A tyrosine in a loop, flanked by glycine and glutamine, was the landmark of the site on this target, a bacterial thioredoxin-dependent peroxiredoxin.

Target sequence: MRADESAKPAAKAPPKIGDMAEMFTLQSLDGEKVELKKLLKEGPVVVAVLRGYPGYQCPACTRQVGGYVKLADEFAKAGATVVFVYPGEAKELETRAQEFLKETELPGPLTLVLDPDQKFVTAAGLRWEALNETAYPSTFIVDSDGKVTFRKVSKSHGDRAEAADVLKALQK

Starting minibinder, 68 residues: NEEERELMLARYKRRLARIVREYAPGLSKEQRERIVDEEMEYVRRNIDEISFERIAEELKEALRRMAQ

This is the structural model for those sequences.
């Protein structure tokens, strides 16, 4: 028995490949209810966790979303839905998400959902407990059985799965 | 070589710092430095496949949207 494991606080770990994804029902920016279980009946789902607004809008997240927008038709051809999760304090969350997407229209299979008070990212083991942080940058592919088939979880905002790499993983 | 690569990356970091100062003057110094450091992580991982000029333009675009 390793002593350092017994001394650490219990922390939920993010899903690994082969695990069941953390399910959610979250509101889209347009007010629609988005249920992961329902989306999975239509095909695989990409779940991309964004930073939200820890005092400013995240330029790395803007680049990330732009990459998916450029490839939206390819994600649709793969039968996939792409869900961006925008975490933050419930009080200002919708306003901050609207500011984040202000001039970007999310085409066809892309949607953005709100994670008030970081409840989903916390339940998924993705809460980044540090000054000016919200959630670890992370991307998952979830198959129709609810299992994770691709994951990237990072401790750096400059290290995110590229949309092209996620698309390649979908098209195996 | 490794020394030439690190000098090139240091030059890119200085160029990114100028971009962030120009395009995000409303942020604190600490916030701007964090953006530069995070962008340098993206540069280090992608510079062999994406030119610095394209990376810099993507950053400028993201910062322009943030300023509105």
């Amino acid at each position: 028995m390793r002593a350092d494991e017994s001394a650490k606080p219990a922390a939920k770990a993010p899903p690994k490949i082969g695990d069941m994804a953390e399910m959610f029902t979250l509101q889209s920016l347009d007010g629609e209810k988005v249920e992961l279980k329902k989306l999975l009946k239509e095909g695989p789902v990409v779940v991309a966790v964004l930073r939200g607004y820890p005092g400013y809008q995240c330029p790395a997240c803007t680049r990330q979303v732009g990459g998916y927008v450029k490839l939206a038709d390819e994600f649709a051809k793969a039968g996939a839905t792409v869900v961006f999760v925008y975490p933050g304090e419930a009080k200002e969350l919708e306003t901050r998400a609207q500011e984040f997407l202000k001039e970007t229209e999310l085409p066809g299979p892309l949607t953005l959902v709100l994670d008030p008070d970081q409840k989903f990212v916390t339940a998924a083991g993705l809460r980044w407990e540090a000054l000016n942080e919200t959630a670890y940058p992370s991307t998952f592919i979830v198959d129709s059985d609810g299992k994770v088939t691709f994951r990237k979880v990072s401790k750096s905002h400059g290290d995110r799965a590229e949309a092209a790499d996620v698309l390649k993983a979908l098209q195996k | 070589n490794e020394e030439e690569r690190e000098l090139m990356l240091a030059r890119y970091k200085r160029r990114l710092a100028r971009i962030v100062r120009e395009y995000a003057p409303g942020l604190s110094k600490e916030q701007r430095e964090r953006i530069v450091d995070e962008e340098m992580e993206y540069v280090r991982r992608n510079i062999d496949e994406i030119s610095f000029e394209r990376i810099a333009e993507e950053l400028k675009e993201a910062l322009r949207r943030m300023a509105q």

Every structure and effect on binding described here came from computation, not experiment.

At the start, binder L27, Q31, I35 and M66 surrounded that tyrosine, target Y56. Binder E38 formed a salt bridge with target R51, binder E39 and E58 with target R63, and binder R45 with target D159. Each variant was made by changing the baseline, the best binder up to that point.

## Variant 1

The changes were L27->V, I35->M, E41->S and L63->R. L27 and I35 had touched target Y56, I35 and L63 target P59, and E41 target G158. Introducing them greatly decreased predicted affinity, and the baseline stayed. No reliable pose emerged, perhaps because a charge and reshaped side chains disturbed a nonpolar patch.

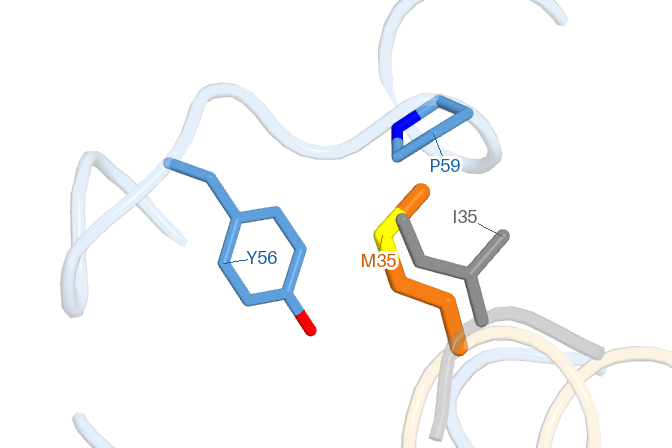
I35->M overlaid on the baseline pose, with the old side chain gray, the new one orange, and target Y56 and P59 blue. In every panel, a dashed line is a polar contact in that particular model; the discussion ignores those that don't recur across predictions.

## Variant 2

This variant combined M8->L, L27->F, Q31->F and M66->A. M8 had made no lasting contact, while the others had rested against target Y56. It showed better predicted binding and became the baseline.

In a shifted pose, F27 in the binder's loop met target G55 and Y56, and F31 on helix 2 met target P54, Y56 and N132. A66 still touched the tyrosine, and binder R34 and R45 gained hydrogen bonds to the target backbone. The broad aromatic rings plausibly covered the tyrosine's loop better, though no change was tested alone.

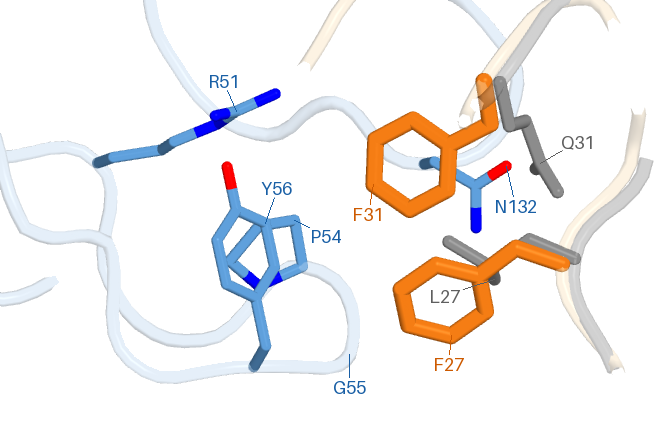
Q31->F and L27->F near target P54, G55, Y56 and N132, with the old binder overlaid on the new pose.

## Variant 3

Next came R34->Q and R65->K. R34 had formed a salt bridge with target E133 and a hydrogen bond to the backbone of target L131; R65 had sat near target K102. Adding the pair was expected to weaken binding, so it was dropped. Q34 hydrogen-bonded to target E133, K65 only grazed target E99, and F27 lost contact with target Y56. A neutral amide was probably a poor substitute for the charge pair.

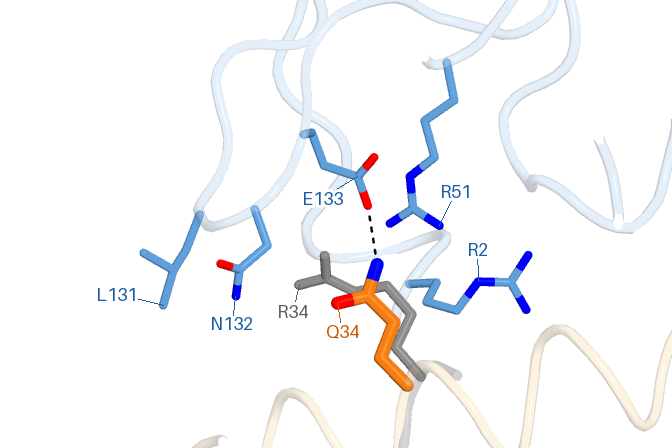
R34->Q beside target R51, L131, N132 and E133.

## Variant 4

F27->H and F31->S replaced the rings lying against target Y56 and its neighbours. Introducing them sharply lowered predicted affinity, and the baseline held. The binder could not be placed with confidence, suggesting that this patch needed nonpolar cover.

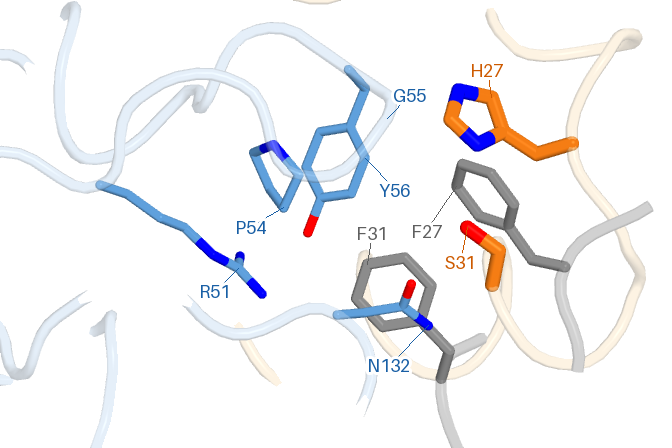
F31->S and F27->H near target P54, G55, Y56 and N132.

## Variant 5

F27->L, F31->E and A66->L altered residues touching target Y56, while D48->E altered a loop residue with no regular partner. The variant showed much poorer computed binding and was set aside. It had no dependable pose; the cost of burying a carboxylate at position 31 was one possible cause.

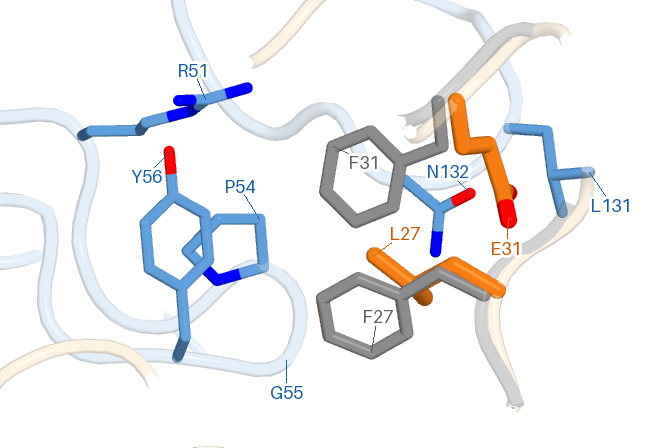
F31->E and F27->L overlaid on the baseline pose near target P54, Y56 and N132.

## Variant 6

The changes were F31->S, E39->D, E58->R and L63->V. F31 and L63 had leaned on target Y56, and both glutamates had paired with target R63. Adding these was predicted to make binding far weaker, and none was kept. The binder took a different pose, with none of the new residues steadily engaged. Lost packing and a positive charge facing the target arginine may both have contributed.

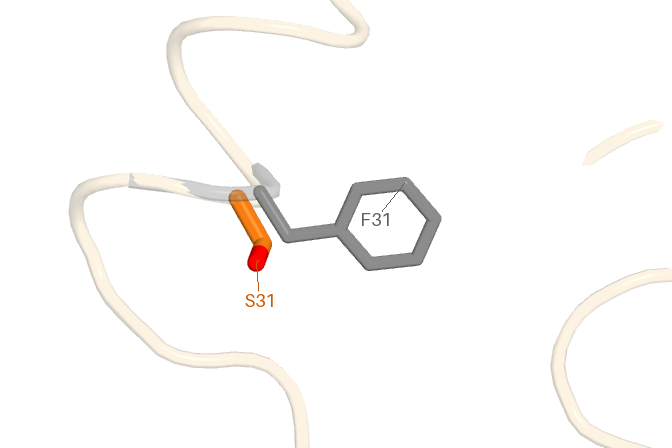
F31->S with the old binder overlaid on the new pose, and no target residue near enough to draw.

## Variant 7

L8->A came with Y42->F, E58->L and A66->M. L8 had lacked a steady partner, Y42 and E58 had held target R63, and A66 had touched target Y56. Introducing the set greatly reduced modelled affinity, leaving the baseline in place. No trustworthy pose was found. Removing an acid and a hydroxyl near the target arginine probably left its charge less well satisfied.

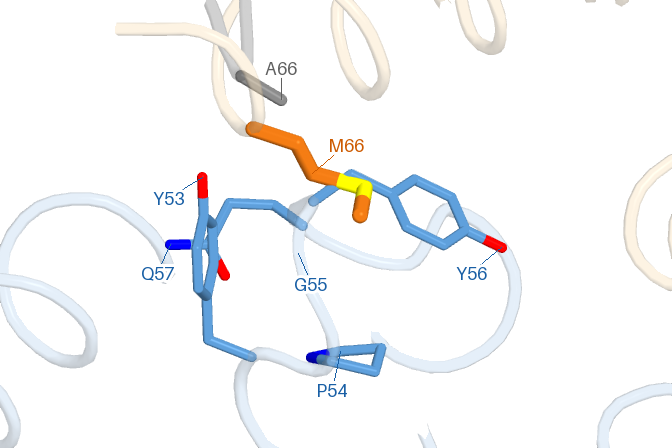
A66->M overlaid on the baseline pose near target G55, Y56 and Q57.

## Variant 8

F31->E was paired with E41->R. F31 had contacted target P54, Y56 and N132, while E41 had hydrogen-bonded to target S156 and touched target G158. The variant showed far poorer predicted binding and was discarded. Its placement was uncertain. As in variant 5, an acid had replaced the ring, although the charge reversal at 41 could also have mattered.

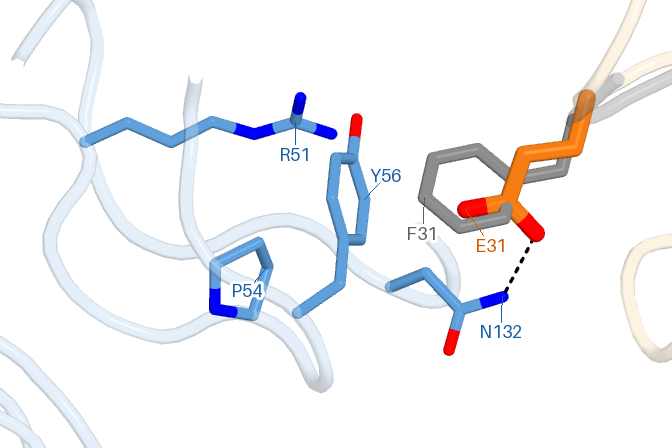
F31->E beside target R51, P54, Y56 and N132.

## Variant 9

This set comprised E38->L, I55->R, L63->R and R65->K. E38 had bridged to target R51, I55 had brushed target R63, L63 had met target Y56, and R65 had lain near target K102. Adding it was expected to weaken binding greatly, so the baseline stood. In a different pose, none of the changed positions held a contact. Losing an acid and gaining arginines likely suited this arginine-bearing surface poorly.

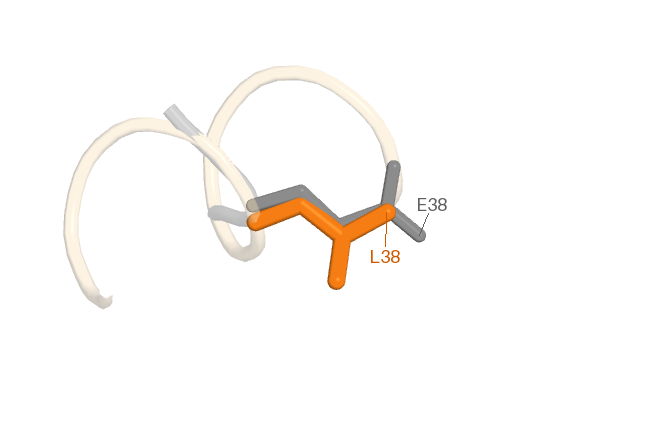
E38->L with the old binder overlaid on the new pose, and no target residue within drawing range.

## Variant 10

E41->I replaced the partner of target S156 and G158, and L63->E a residue against target Y56. Introducing both caused a large fall in predicted affinity, and neither was retained.

I41 still touched target G158 but lacked the hydrogen bond, and E63 found no stable partner. The pose shifted, bringing binder L59 and A62 onto target Y56 and breaking the bridge from E58 to target R63. Each new side chain seemed to have a polarity at odds with its surroundings.

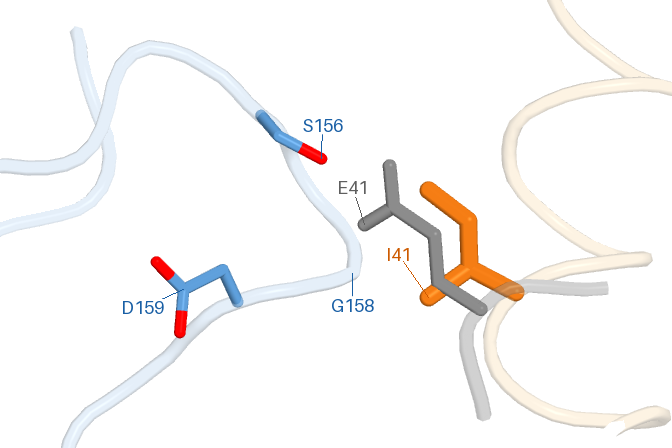
E41->I beside target S156, G158 and D159.

## Variant 11

F27->Y added a hydroxyl to the ring on target G55 and Y56, and E39->I replaced an acid paired with target R63. The variant showed much poorer modelled binding and went no further. No pose was convincing. Isoleucine could not form the salt bridge, a plausible cause, but the hydroxyl's effect was not separated.

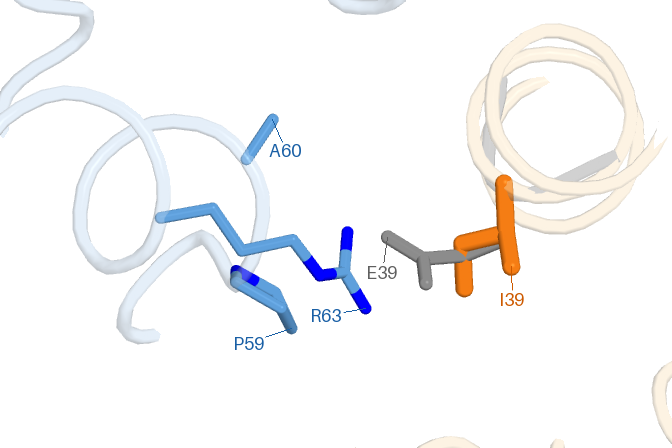
E39->I overlaid on the baseline pose near target P59, A60 and R63.

## Variant 12

The changes were E39->M, I55->V, L59->A and A66->G. E39 had bridged to target R63, which I55 skimmed; L59 had lightly touched target Y56 and P59, and A66 had met the tyrosine. Adding them made predicted binding far weaker, and the baseline remained. With no reliable pose, the lost bridge, thinner packing and a more flexible helix end were all candidate explanations.

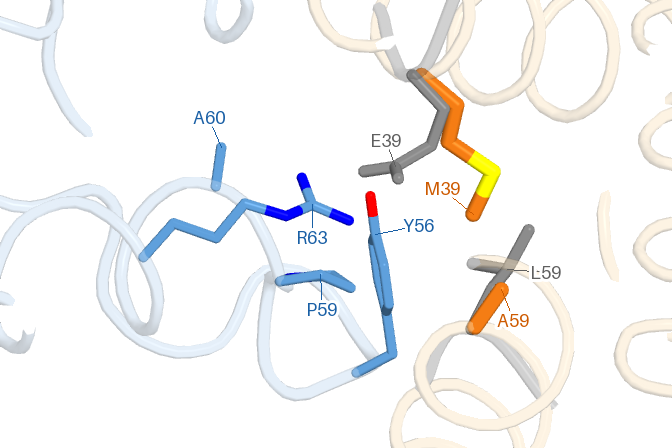
E39->M and L59->A overlaid on the baseline pose near target Y56, P59 and R63.

## Variant 13

F31->Q restored the starting residue against target Y56, and I55->W enlarged one at the fringe of target R63. Introducing them greatly decreased computed affinity, and both were dropped. The pose was unresolved. Because the starting design had docked with glutamine at 31, crowding by tryptophan may have compounded the loss of phenylalanine.

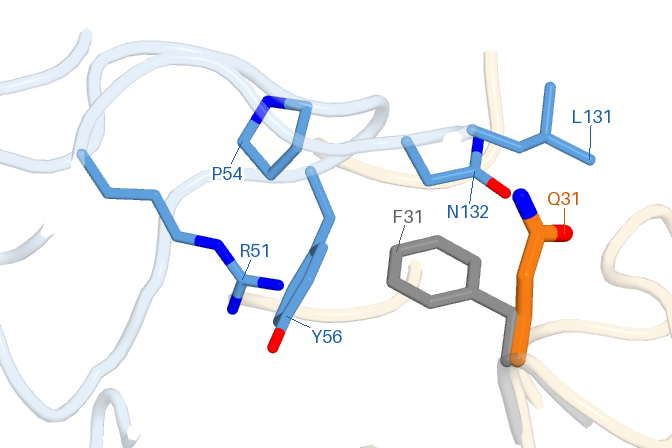
F31->Q overlaid on the baseline pose near target P54, Y56 and N132.

## Variant 14

Y42->W and A62->F enlarged residues that had rested on target R63 and P59, respectively. The variant showed far poorer predicted binding and was not carried forward. No credible pose formed, possibly because the larger rings held the binder's helices away from the target.

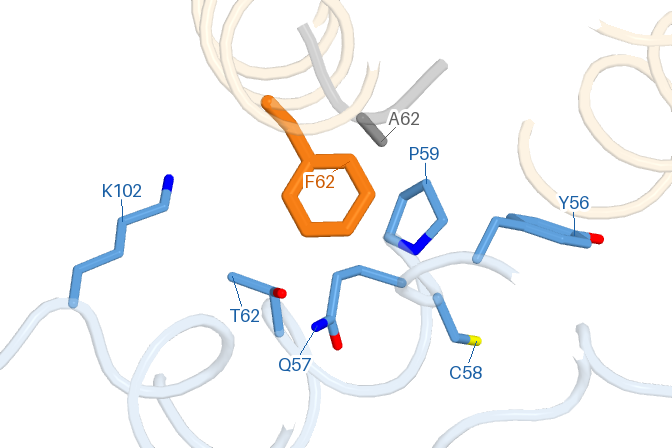
A62->F beside target Y56, Q57, C58, P59 and T62.

## Variant 15

E39->D, R45->K, L63->D and A66->L came together. E39 had paired with target R63, R45 with target G158 and D159, and L63 and A66 had touched target Y56. Adding the set was expected to make binding much weaker, so the baseline was unchanged. No firm pose resulted. An acid at 63 may again have spoiled nonpolar packing, and the shorter residues at 39 and 45 may have missed their partners.

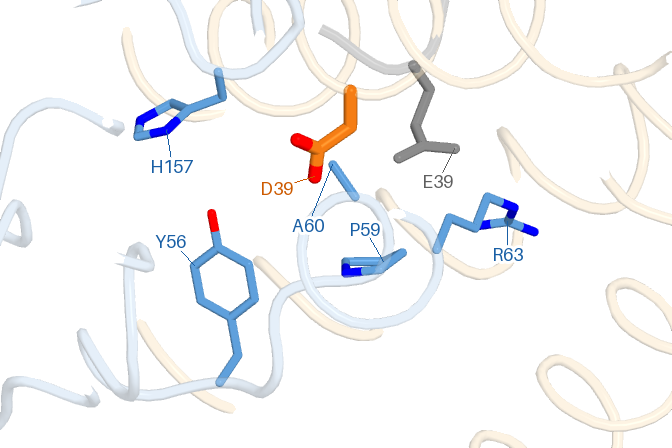
E39->D beside target P59, A60 and R63.

## Variant 16

E38->D shortened the acid contacting target R51 and H157, and A62->G removed a methyl group from against target P59. Introducing the pair increased predicted affinity, and it became the baseline.

D38 kept both partners and no longer sat close to the like charge of target E133. G62 made a backbone-to-backbone hydrogen bond with target Q57. Binder L59 settled onto target P59 and R65 approached target R96, while A66 left target Y56. Reduced repulsion and a closer approach of helix 3 were plausible reasons, though their shares could not be separated.

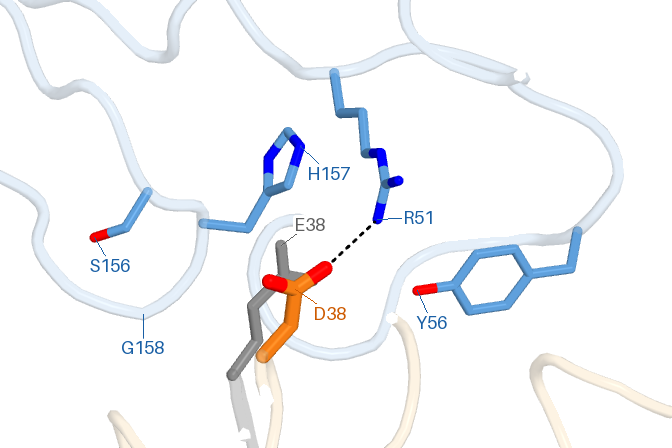
E38->D beside target R51, Y56 and H157.

## What the predictions favored

Variant 16 was the best design overall, with far better predicted binding than the start. It carried M8->L, L27->F, Q31->F, E38->D, A62->G and M66->A.

Final sequence: NEEERELLLARYKRRLARIVREYAPGFSKEFRERIVDDEMEYVRRNIDEISFERIAEELKEGLRRAAQ

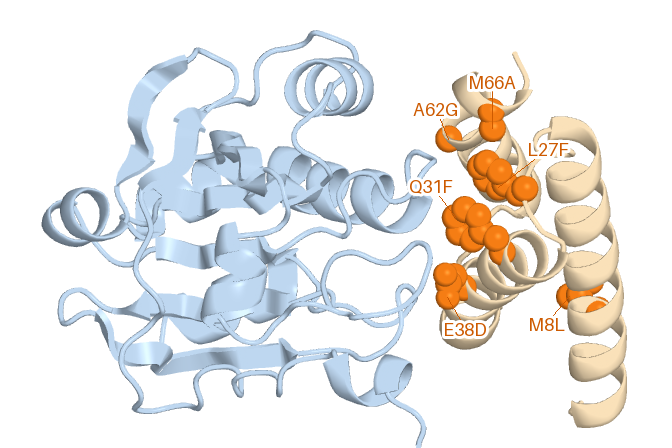
The final complex, with the target pale blue, the binder pale orange, and side chains that differ from the start as orange spheres.

The predictions favored a nonpolar cradle for target Y56, built from binder phenylalanines at 27 and 31 and aliphatic I35 and L63. Beside it, they favored a very small residue at binder position 62, whose backbone could reach target Q57, with binder L59 against target P59.

Around this core they favored complementary polar groups: a short acid at 38 for target R51, glutamates at 39 and 58 with Y42 for target R63, E41 for target S156 and G158, and arginines at 34 and 45 for target E133 and D159. Since changes always came in groups, each preference remained an inference. The choices to avoid, on these predictions, were polar or charged residues at binder positions 31 and 63, added bulk around 55 and 62, and loss of the acids facing the target's arginines.